Designing a minibinder against a DUF4351 domain-containing protein from Oscillatoriales

A phenylalanine projects from one helix of the target, a DUF4351 domain-containing protein from Oscillatoriales, into a cluster of leucines and a valine on the starting binder. Around it, this 66-residue minibinder lays two helices against the target and pairs its third strand with a target strand. All structures here are computer models, and every effect on binding is predicted from them rather than measured.

Target sequence, possibly one domain of the protein: MGRFSSSLAYRRGFQPSHIFLVIRLWEQDPNLLLSVPGLLPFATLSQTNSPRTLLEQIANRIATIEEPNQQADLLACTQVLAGLRFEKNLIRQLFRSETMRESVIYQEIREDGLLEGRQREAISFVTRQLTRRVGAIAPIIQEQIQTLSVEELENLGEALLDFSELTDLENWLNQR

Starting binder: MPLFPSFNNSEDARRFAERLLSPGGKRRIAEAKRLLARIGIDLTLRDDGSLVVRSDDFTVTLEPSR

Backbone model:
């Protein structure tokens, strides 16, 4: 289990002590929270005039954490807390880091397996419904459907209720 | 539709505390608590919406507005 040093403790010289602080989120400049690795997830809750800039700063600080398990846990926690305040698309955009990709992948193999299972089930359900509504689906179209994410498959499942013929499906796939 | 809450006044802060104390907010805090425990950080949500963040080196209380 990993541990983070507080930047506040660093200012104590050779005999660090436990630091006690009370911070009001609505009044706190995020800089203090950004300076302490263990507090990075909570910077998502601080006062800001520029949410995108704040989230970029947080993501950049997390990317500098060398221990991959700690980086992954902080990234996950940050996304959980950011969800209280920010839209999912903004969070996804700003917390994907090319430099963090390999360590996150290794630590989240179980999550990938669950997502794969959900995708497989969604593909089966959507394919059965499409076959009833528009008839047999060509193999090349089946391949396209198999590449869709769970979110895209759910959207297709709602849209297919309005399909009457195969070209409706083809148009949806080309415009999605 | 989700909006980006602003802490421009005490009303915004109060609504945020209510969101933390909602069933969805409590669920998110419980998930965050499990993740932070893996790195030696204890997270507690108080009945007033305060978040207490504790490690070997610090205890930080993040207070909402009154």
């Amino acid at each position: 289990m990993g541990r983070f040093s507080s930047s506040l403790a660093y200012r104590r010289g050779f005999q660090p002590s436990h630091i006690f602080l009370v911070i009001r989120l609505w009044e706190q400049d995020p800089n203090l929270l950004l300076s302490v690795p263990g507090l990075l997830p909570f910077a998502t809750l601080s006062q800001t005039n520029s949410p995108r800039t704040l989230l970029e700063q947080i993501a950049n600080r997390i990317a500098t954490i060398e221990e991959p398990n700690q980086q992954a846990d902080l990234l996950a926690c940050t996304q959980v807390l950011a969800g209280l305040r920010f839209e999912k698309n903004l969070i996804r955009q700003l917390f994907r880091s090319e430099t963090m990709r390999e360590s996150v992948i290794y630590q989240e193999i179980r999550e990938d397996g669950l997502l794969e299972g959900r995708q497989r089930e969604a593909i089966s359900f959507v394919t059965r419904q499409l076959t009833r509504r528009v008839g047999a689906i060509a193999p090349i179209i089946q391949e396209q459907i198999q590449t869709l994410s769970v979110e895209e498959l759910e959207n297709l499942g709602e849209a297919l209720l309005d399909f009457s013929e195969l070209t409706d499906l083809e148009n949806w796939l080309n415009q999605r | 539709m989700p909006l980006f809450p602003s802490f421009n006044n005490s009303e915004d802060a109060r609504r945020f505390a209510e969101r933390l104390l909602s069933p969805g907010g409590k669920r998110r805090i419980a998930e965050a608590k499990r993740l932070l425990a893996r790195i030696g950080i204890d997270l507690t949500l108080r009945d007033d919406g305060s978040l207490v963040v504790r490690s070997d080196d610090f205890t930080v209380t993040l207070e909402p507005s009154r």

Each design introduces mutations into the running best, which at first is the starting binder.

Design 1. Q: Binder I41 sits in a loop and rests against target G38. Summarise the binding consequence of I41F. A: Reduced binding is predicted, so the starting binder stays. The phenylalanine still meets G38 and finds no new partner. The contacts do not explain the drop, though a rigid ring may fit less comfortably than isoleucine so close to the target's backbone.

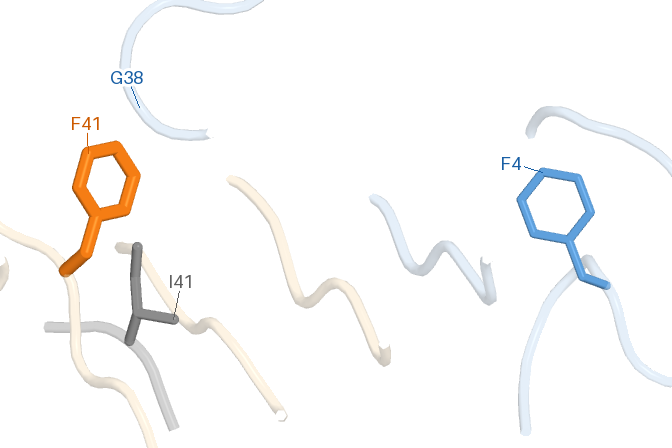
I41F beside target F4 and G38, with the old side chain in gray, the new one in orange and target residues in blue. Each close-up shows one of several predicted models, with close polar atoms joined by dashes; the discussion ignores those that don't recur across predictions.

Design 2. Q: Binder R19, in helix 1, hydrogen-bonds to the backbone of target L84, while binder L62, in strand 3, nestles among target I23, L25 and F42. Is R19A/L62P a stronger or weaker binder than the running best? A: Far weaker, by prediction, and the pair is dropped. Neither new residue keeps a steady contact. The binder shifts, gaining contacts with target W26 and I23 but losing hydrogen bonds to target H18 and I19. Proline lacks an amide hydrogen and tends to distort strands, making it a plausible cause, but its effect cannot be separated from that of R19A.

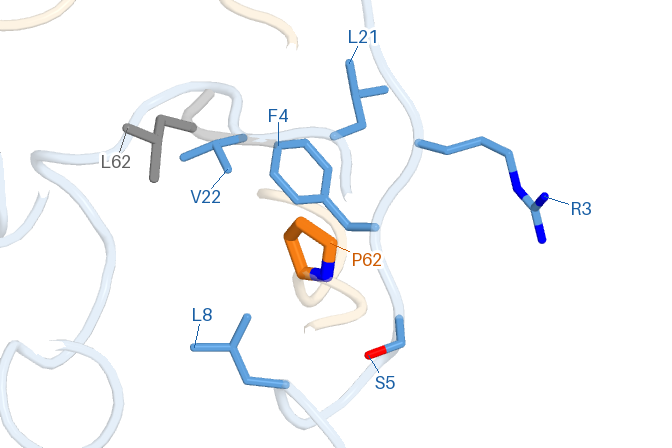
L62P with target R3, F4, S5, L8, L21 and V22, the old binder laid onto the new pose.

Design 3. Q: Binder L36, in helix 2, lies against target F42 and C77. Is L36E a good or bad idea for binding? A: A bad idea; predicted binding drops sharply, and leucine stays. The model cannot place this binder reliably, so no new contacts can be described. The likely problem is the cost of taking a charged carboxylate out of water and pressing it against a nonpolar patch.

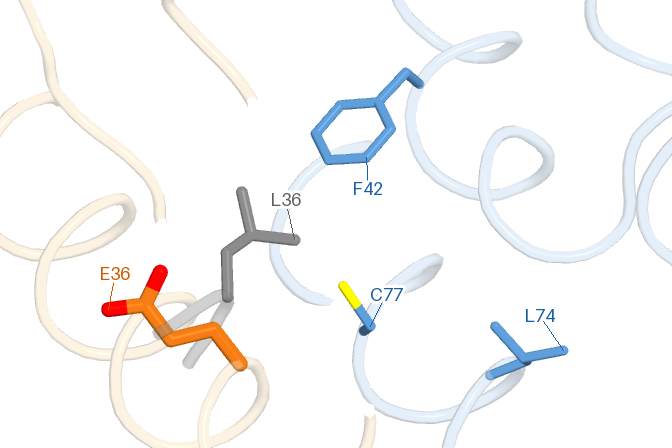
L36E with target F42, L74 and C77.

Design 4. Q: Binder T59, in strand 3, hydrogen-bonds to target H18 through both side chain and backbone, touches target F20, and pairs backbones with target I19 and L21. What does T59A do to binding? A: Nothing notable; predicted binding holds steady, and the running best is unchanged. Alanine keeps the strand pairing and the F20 contact. Both bonds to H18 disappear, as does one from binder F58, which suggests that these bonds add little, perhaps because water can replace them.

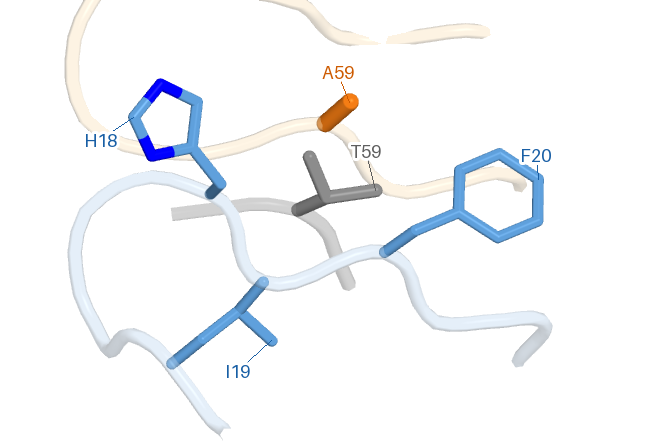
T59A with target H18, I19 and F20.

Design 5. Q: Binder T59 again starts out contacting target H18, I19, F20 and L21. Summarise the binding consequence of T59S. A: Binding is predicted to be essentially unaltered, and threonine stays. Serine retains the backbone hydrogen bonds and touches H18 and F20, without the side-chain bond to H18. Since threonine, alanine and serine fare alike, this position probably contributes mainly through its backbone.

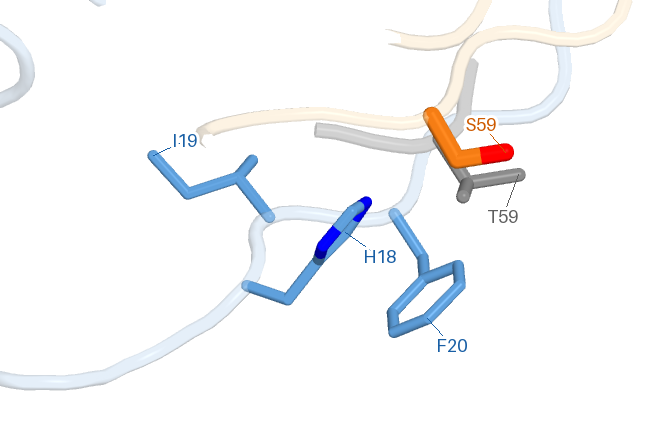
T59S with target H18, I19 and F20.

Design 6. Q: Binder F16, in helix 1, leans on target L45 and L84. Binder E63, in strand 3, touches target V22 and W26, pairs backbones with I23 and L25, and forms a salt bridge with R24. Is F16E/E63M stronger or weaker than the running best? A: Neither; it is predicted to be about on par and is not adopted. The new glutamate meets target W26 and R85 instead. Methionine keeps V22 and the strand pairing but gives up W26 and the salt bridge, and binder F7 loses target L25. Neither the ring nor the salt bridge seems essential, although one mutation could be offsetting the other.

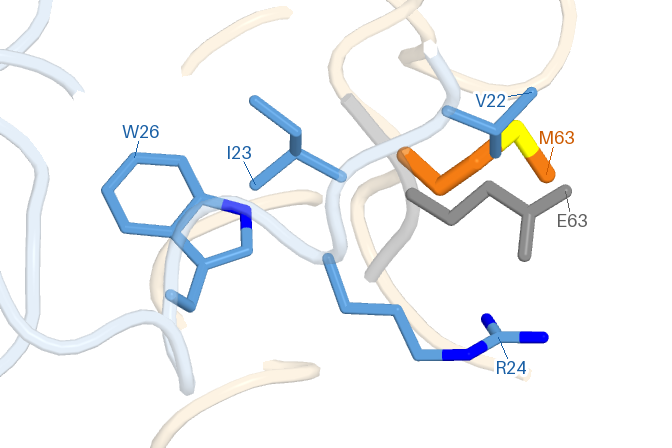
E63M with target V22, I23, R24 and W26.

Design 7. Q: Binder F7 reaches from a loop to target L25, W26, L45, S46, Q47 and R85. F7L: good idea or bad idea for binding? A: Bad idea; computed affinity falls, so phenylalanine stays. Of those partners, leucine reaches only L45 and R85. New contacts from binder L35 and R38 to target I109 and I105, respectively, apparently fail to compensate. A broad aromatic ring probably spans this pocket in a way that a smaller, branched side chain cannot.

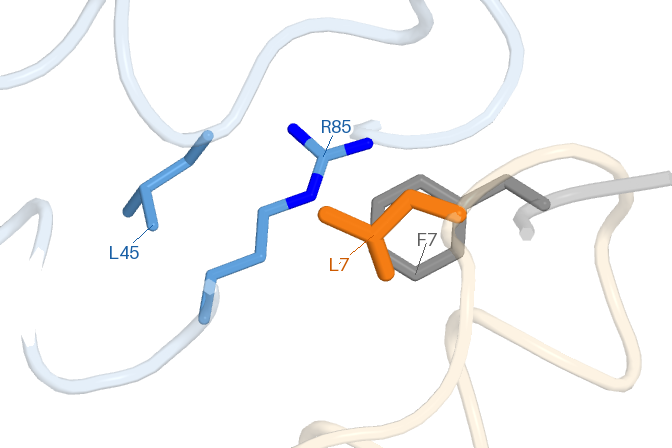
F7L with target L45 and R85, the old binder laid onto the new pose.

Design 8. Q: Binder L36 sits against target F42 and C77. What does L36M do to binding? A: Modelled binding hardly moves, and leucine is retained. Methionine keeps both partners and adds target P41. Farther off, binder F4 and S6 gain hydrogen bonds to target R85 and T48, and binder S10 meets target W26, with no clear net benefit. Taken with L36E, this suggests that the position needs nonpolar character more than one exact shape.

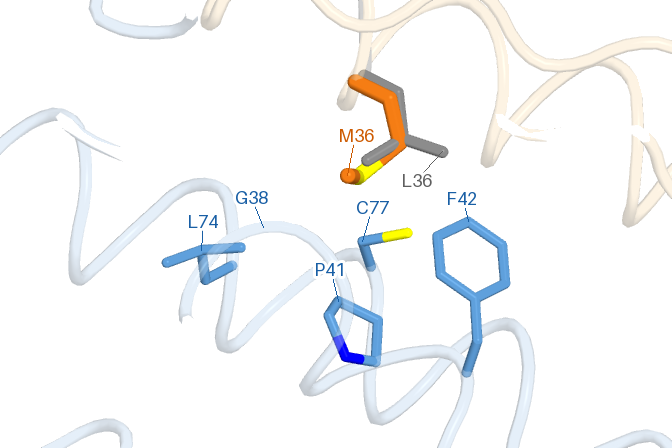
L36M with target G38, P41, F42, L74 and C77.

Design 9. Q: Binder F58, in strand 3, sets its ring against target I19 and L39 while its backbone hydrogen-bonds to target H18. Summarise the binding consequence of F58K. A: Greatly reduced binding is predicted, and the mutation is discarded. Lysine only grazes I19, the binder shifts, and binder D56 and T59 lose their hydrogen bonds to H18. The ring probably anchors this end of the strand on a hydrophobic patch that a slender, charged side chain covers poorly.

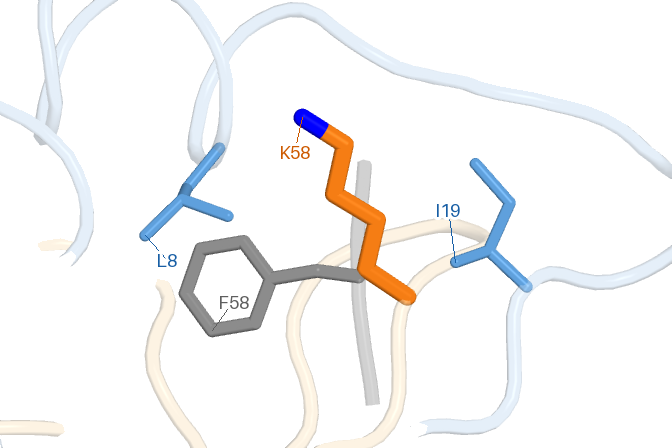
F58K with target L8 and I19, the old binder laid onto the new pose.

Design 10. Q: Binder F58, as before, contacts target H18, I19 and L39. Is F58Y a stronger or weaker binder than the running best? A: Stronger, by prediction, and it becomes the running best. Tyrosine preserves those contacts and also reaches target V36, while binder S6 gains a hydrogen bond to the backbone of target T48. Unlike lysine, tyrosine keeps the aromatic face, and its extra reach over phenylalanine may cover the patch more fully.

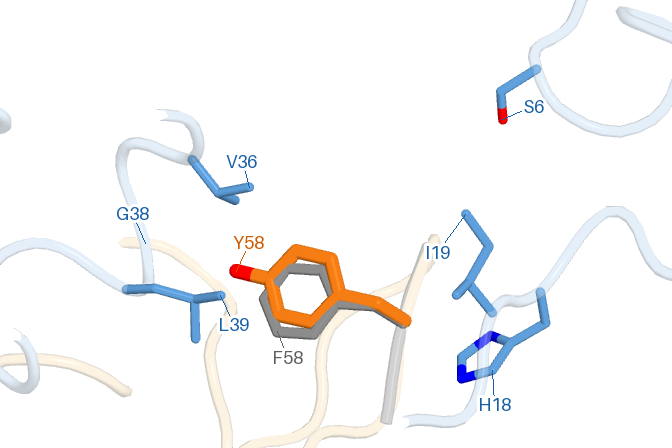
F58Y with target S6, H18, I19, V36, G38 and L39.

Design 11. Q: Binder P64, in the loop after strand 3, only brushes target W26. Is adding P64V a good or bad idea for binding? A: Neither, really. Predicted binding holds steady, so the running best still carries only F58Y. Valine settles against target L25, but binder S6 loses its bond to target T48 and binder T61 loses touch with target V22. The gain and losses may simply cancel.

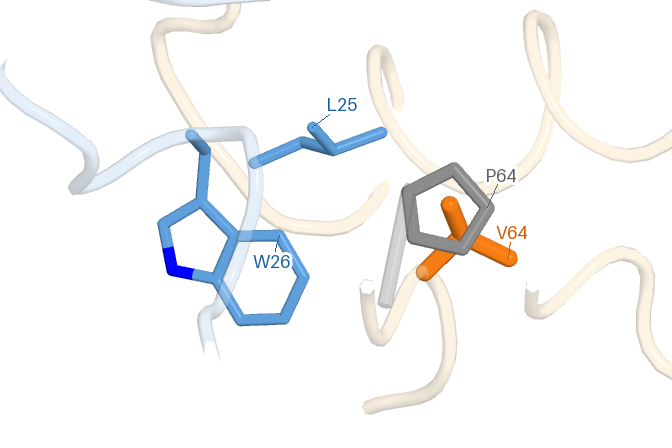
P64V with target L25 and W26.

Design 12. Q: Binder A13, in helix 1, touches target W26. Binder T61, in strand 3, touches target V22 and pairs backbones with target L21 and I23. What does A13Q/T61I do to binding? A: It strengthens predicted binding, and both mutations join F58Y in the running best. Glutamine still meets W26, while isoleucine keeps threonine's contacts and adds target F20. The backbones of binder F4 and P5 gain hydrogen bonds to target R85, and binder S6 loses its bond to target T48. Isoleucine favors strands and plausibly suits the nonpolar F20 and V22, but glutamine may also cover more of the tryptophan, so neither can be credited alone.

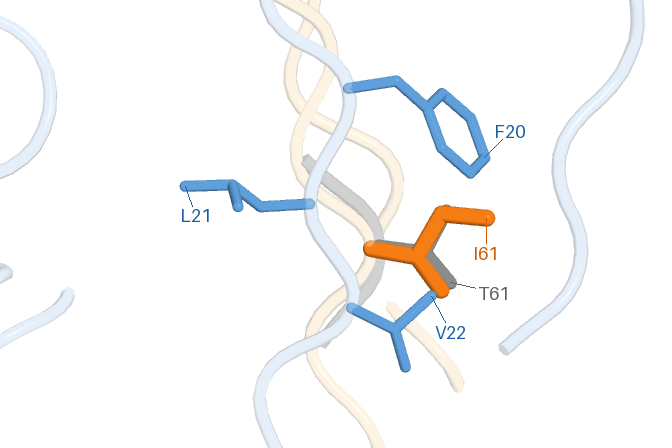
T61I with target F20, L21 and V22, the old binder laid onto the new pose.

Design 13. Q: Binder E31, in helix 2, rests on target V80, and binder D57, in a loop, shares a backbone hydrogen bond with target I19. Summarise the binding consequence of E31T/D57E. A: Binding is expected to stay about the same, and neither mutation is kept. Threonine touches V80 and target I109, glutamate preserves the backbone bond, and binder I61 loses target V22. The swap at 57 retains the charge and the bond needs no particular side chain, which may help explain the tolerance.

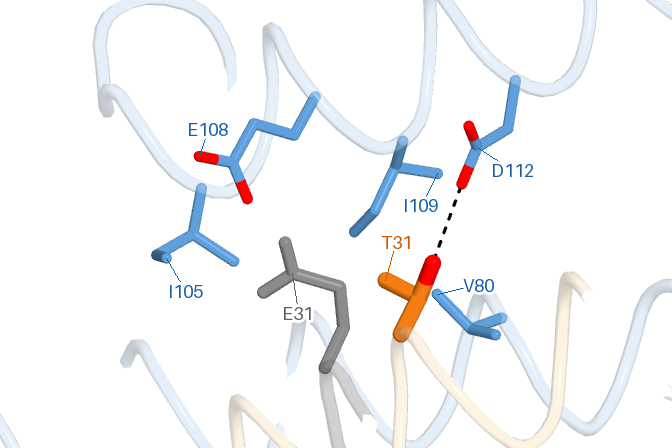
E31T with target V80, I105, E108, I109 and D112.

Design 14. Q: Binder R28, in helix 2, lies along target V80, G83 and L84 and hydrogen-bonds to the V80 backbone. Binder V53, in strand 2, touches target L39 and F42. Is R28K/V53L stronger or weaker than the running best? A: Weaker, according to the prediction, so the pair is set aside. Lysine keeps arginine's neighbors but loses the hydrogen bond, and leucine retains only F42. Binder Y58 and L62 lose target L39 and L25, respectively, although helix 2 gains contacts with target D73 and I109. The missing bond, crowding by the larger leucine, or both could be responsible.

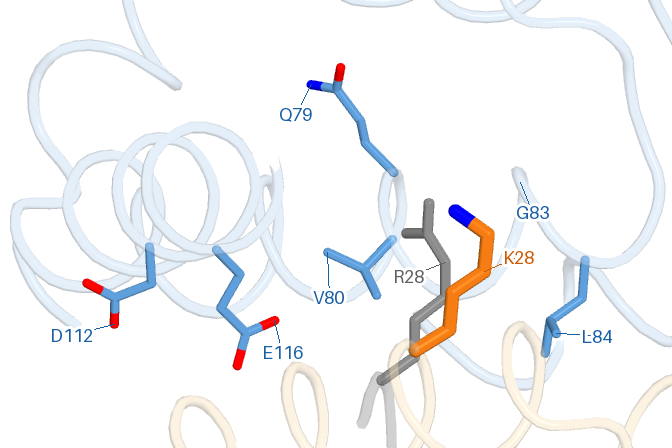
R28K with target Q79, V80, G83, L84, D112 and E116.

Design 15. Q: In binder helix 1, E11 has no lasting contact with the target, while L20 touches target L84. E11K/L20M: good idea or bad idea for binding? A: Neither; computed affinity is about level, and the running best stands. Lysine likewise finds no steady partner, methionine only skims L84, and binder F7 loses a backbone hydrogen bond to target Q47. Both mutated positions probably lie too far toward the margin for these changes to matter much.

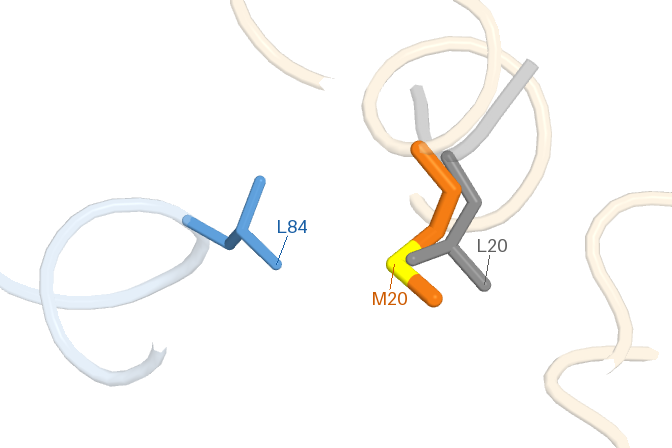
L20M with target L84.

The best design overall is A13Q/F58Y/T61I, from design 12. It is predicted to bind far better than the starting binder, and its interface is modelled with confidence.

Final binder: MPLFPSFNNSEDQRRFAERLLSPGGKRRIAEAKRLLARIGIDLTLRDDGSLVVRSDDYTVILEPSR

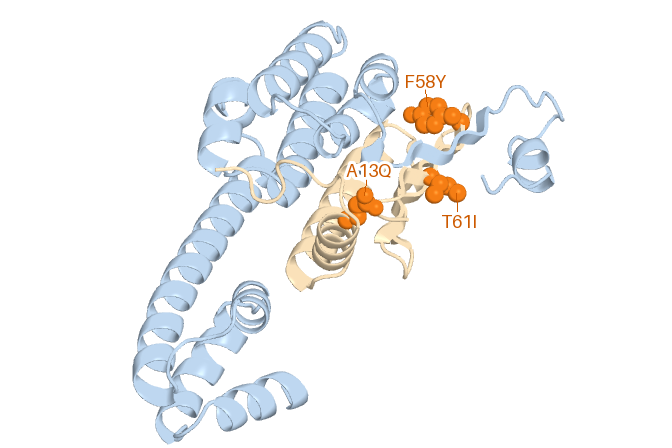
The whole final complex, with the target in pale blue, the binder in pale orange and the side chains changed by A13Q/F58Y/T61I as orange spheres.

For this target, the predictions favor a binder strand that pairs backbones with target I19, L21, I23 and L25 and carries hydrophobic side chains along the way. Binder position 58 does best with an aromatic ring, tyrosine above phenylalanine, against target I19, V36 and L39. Isoleucine at binder 61, over target F20 and V22, is favored together with glutamine at binder 13, beside target W26. Binder 36 suits a nonpolar residue, leucine or methionine, against target F42 and C77, and binder 7 prefers phenylalanine to leucine. Binder 59 and 64 accept the substitutions tried, as do 11, 16, 20, 31, 57 and 63 within their pairs.

The predictions argue against glutamate at binder 36 and lysine at 58, which put charge on nonpolar patches, and against phenylalanine at 41. They also favor keeping binder R19 with L62, and R28 with V53, although those were changed only in pairs, and proline in the pairing strand is best treated as a likely hazard.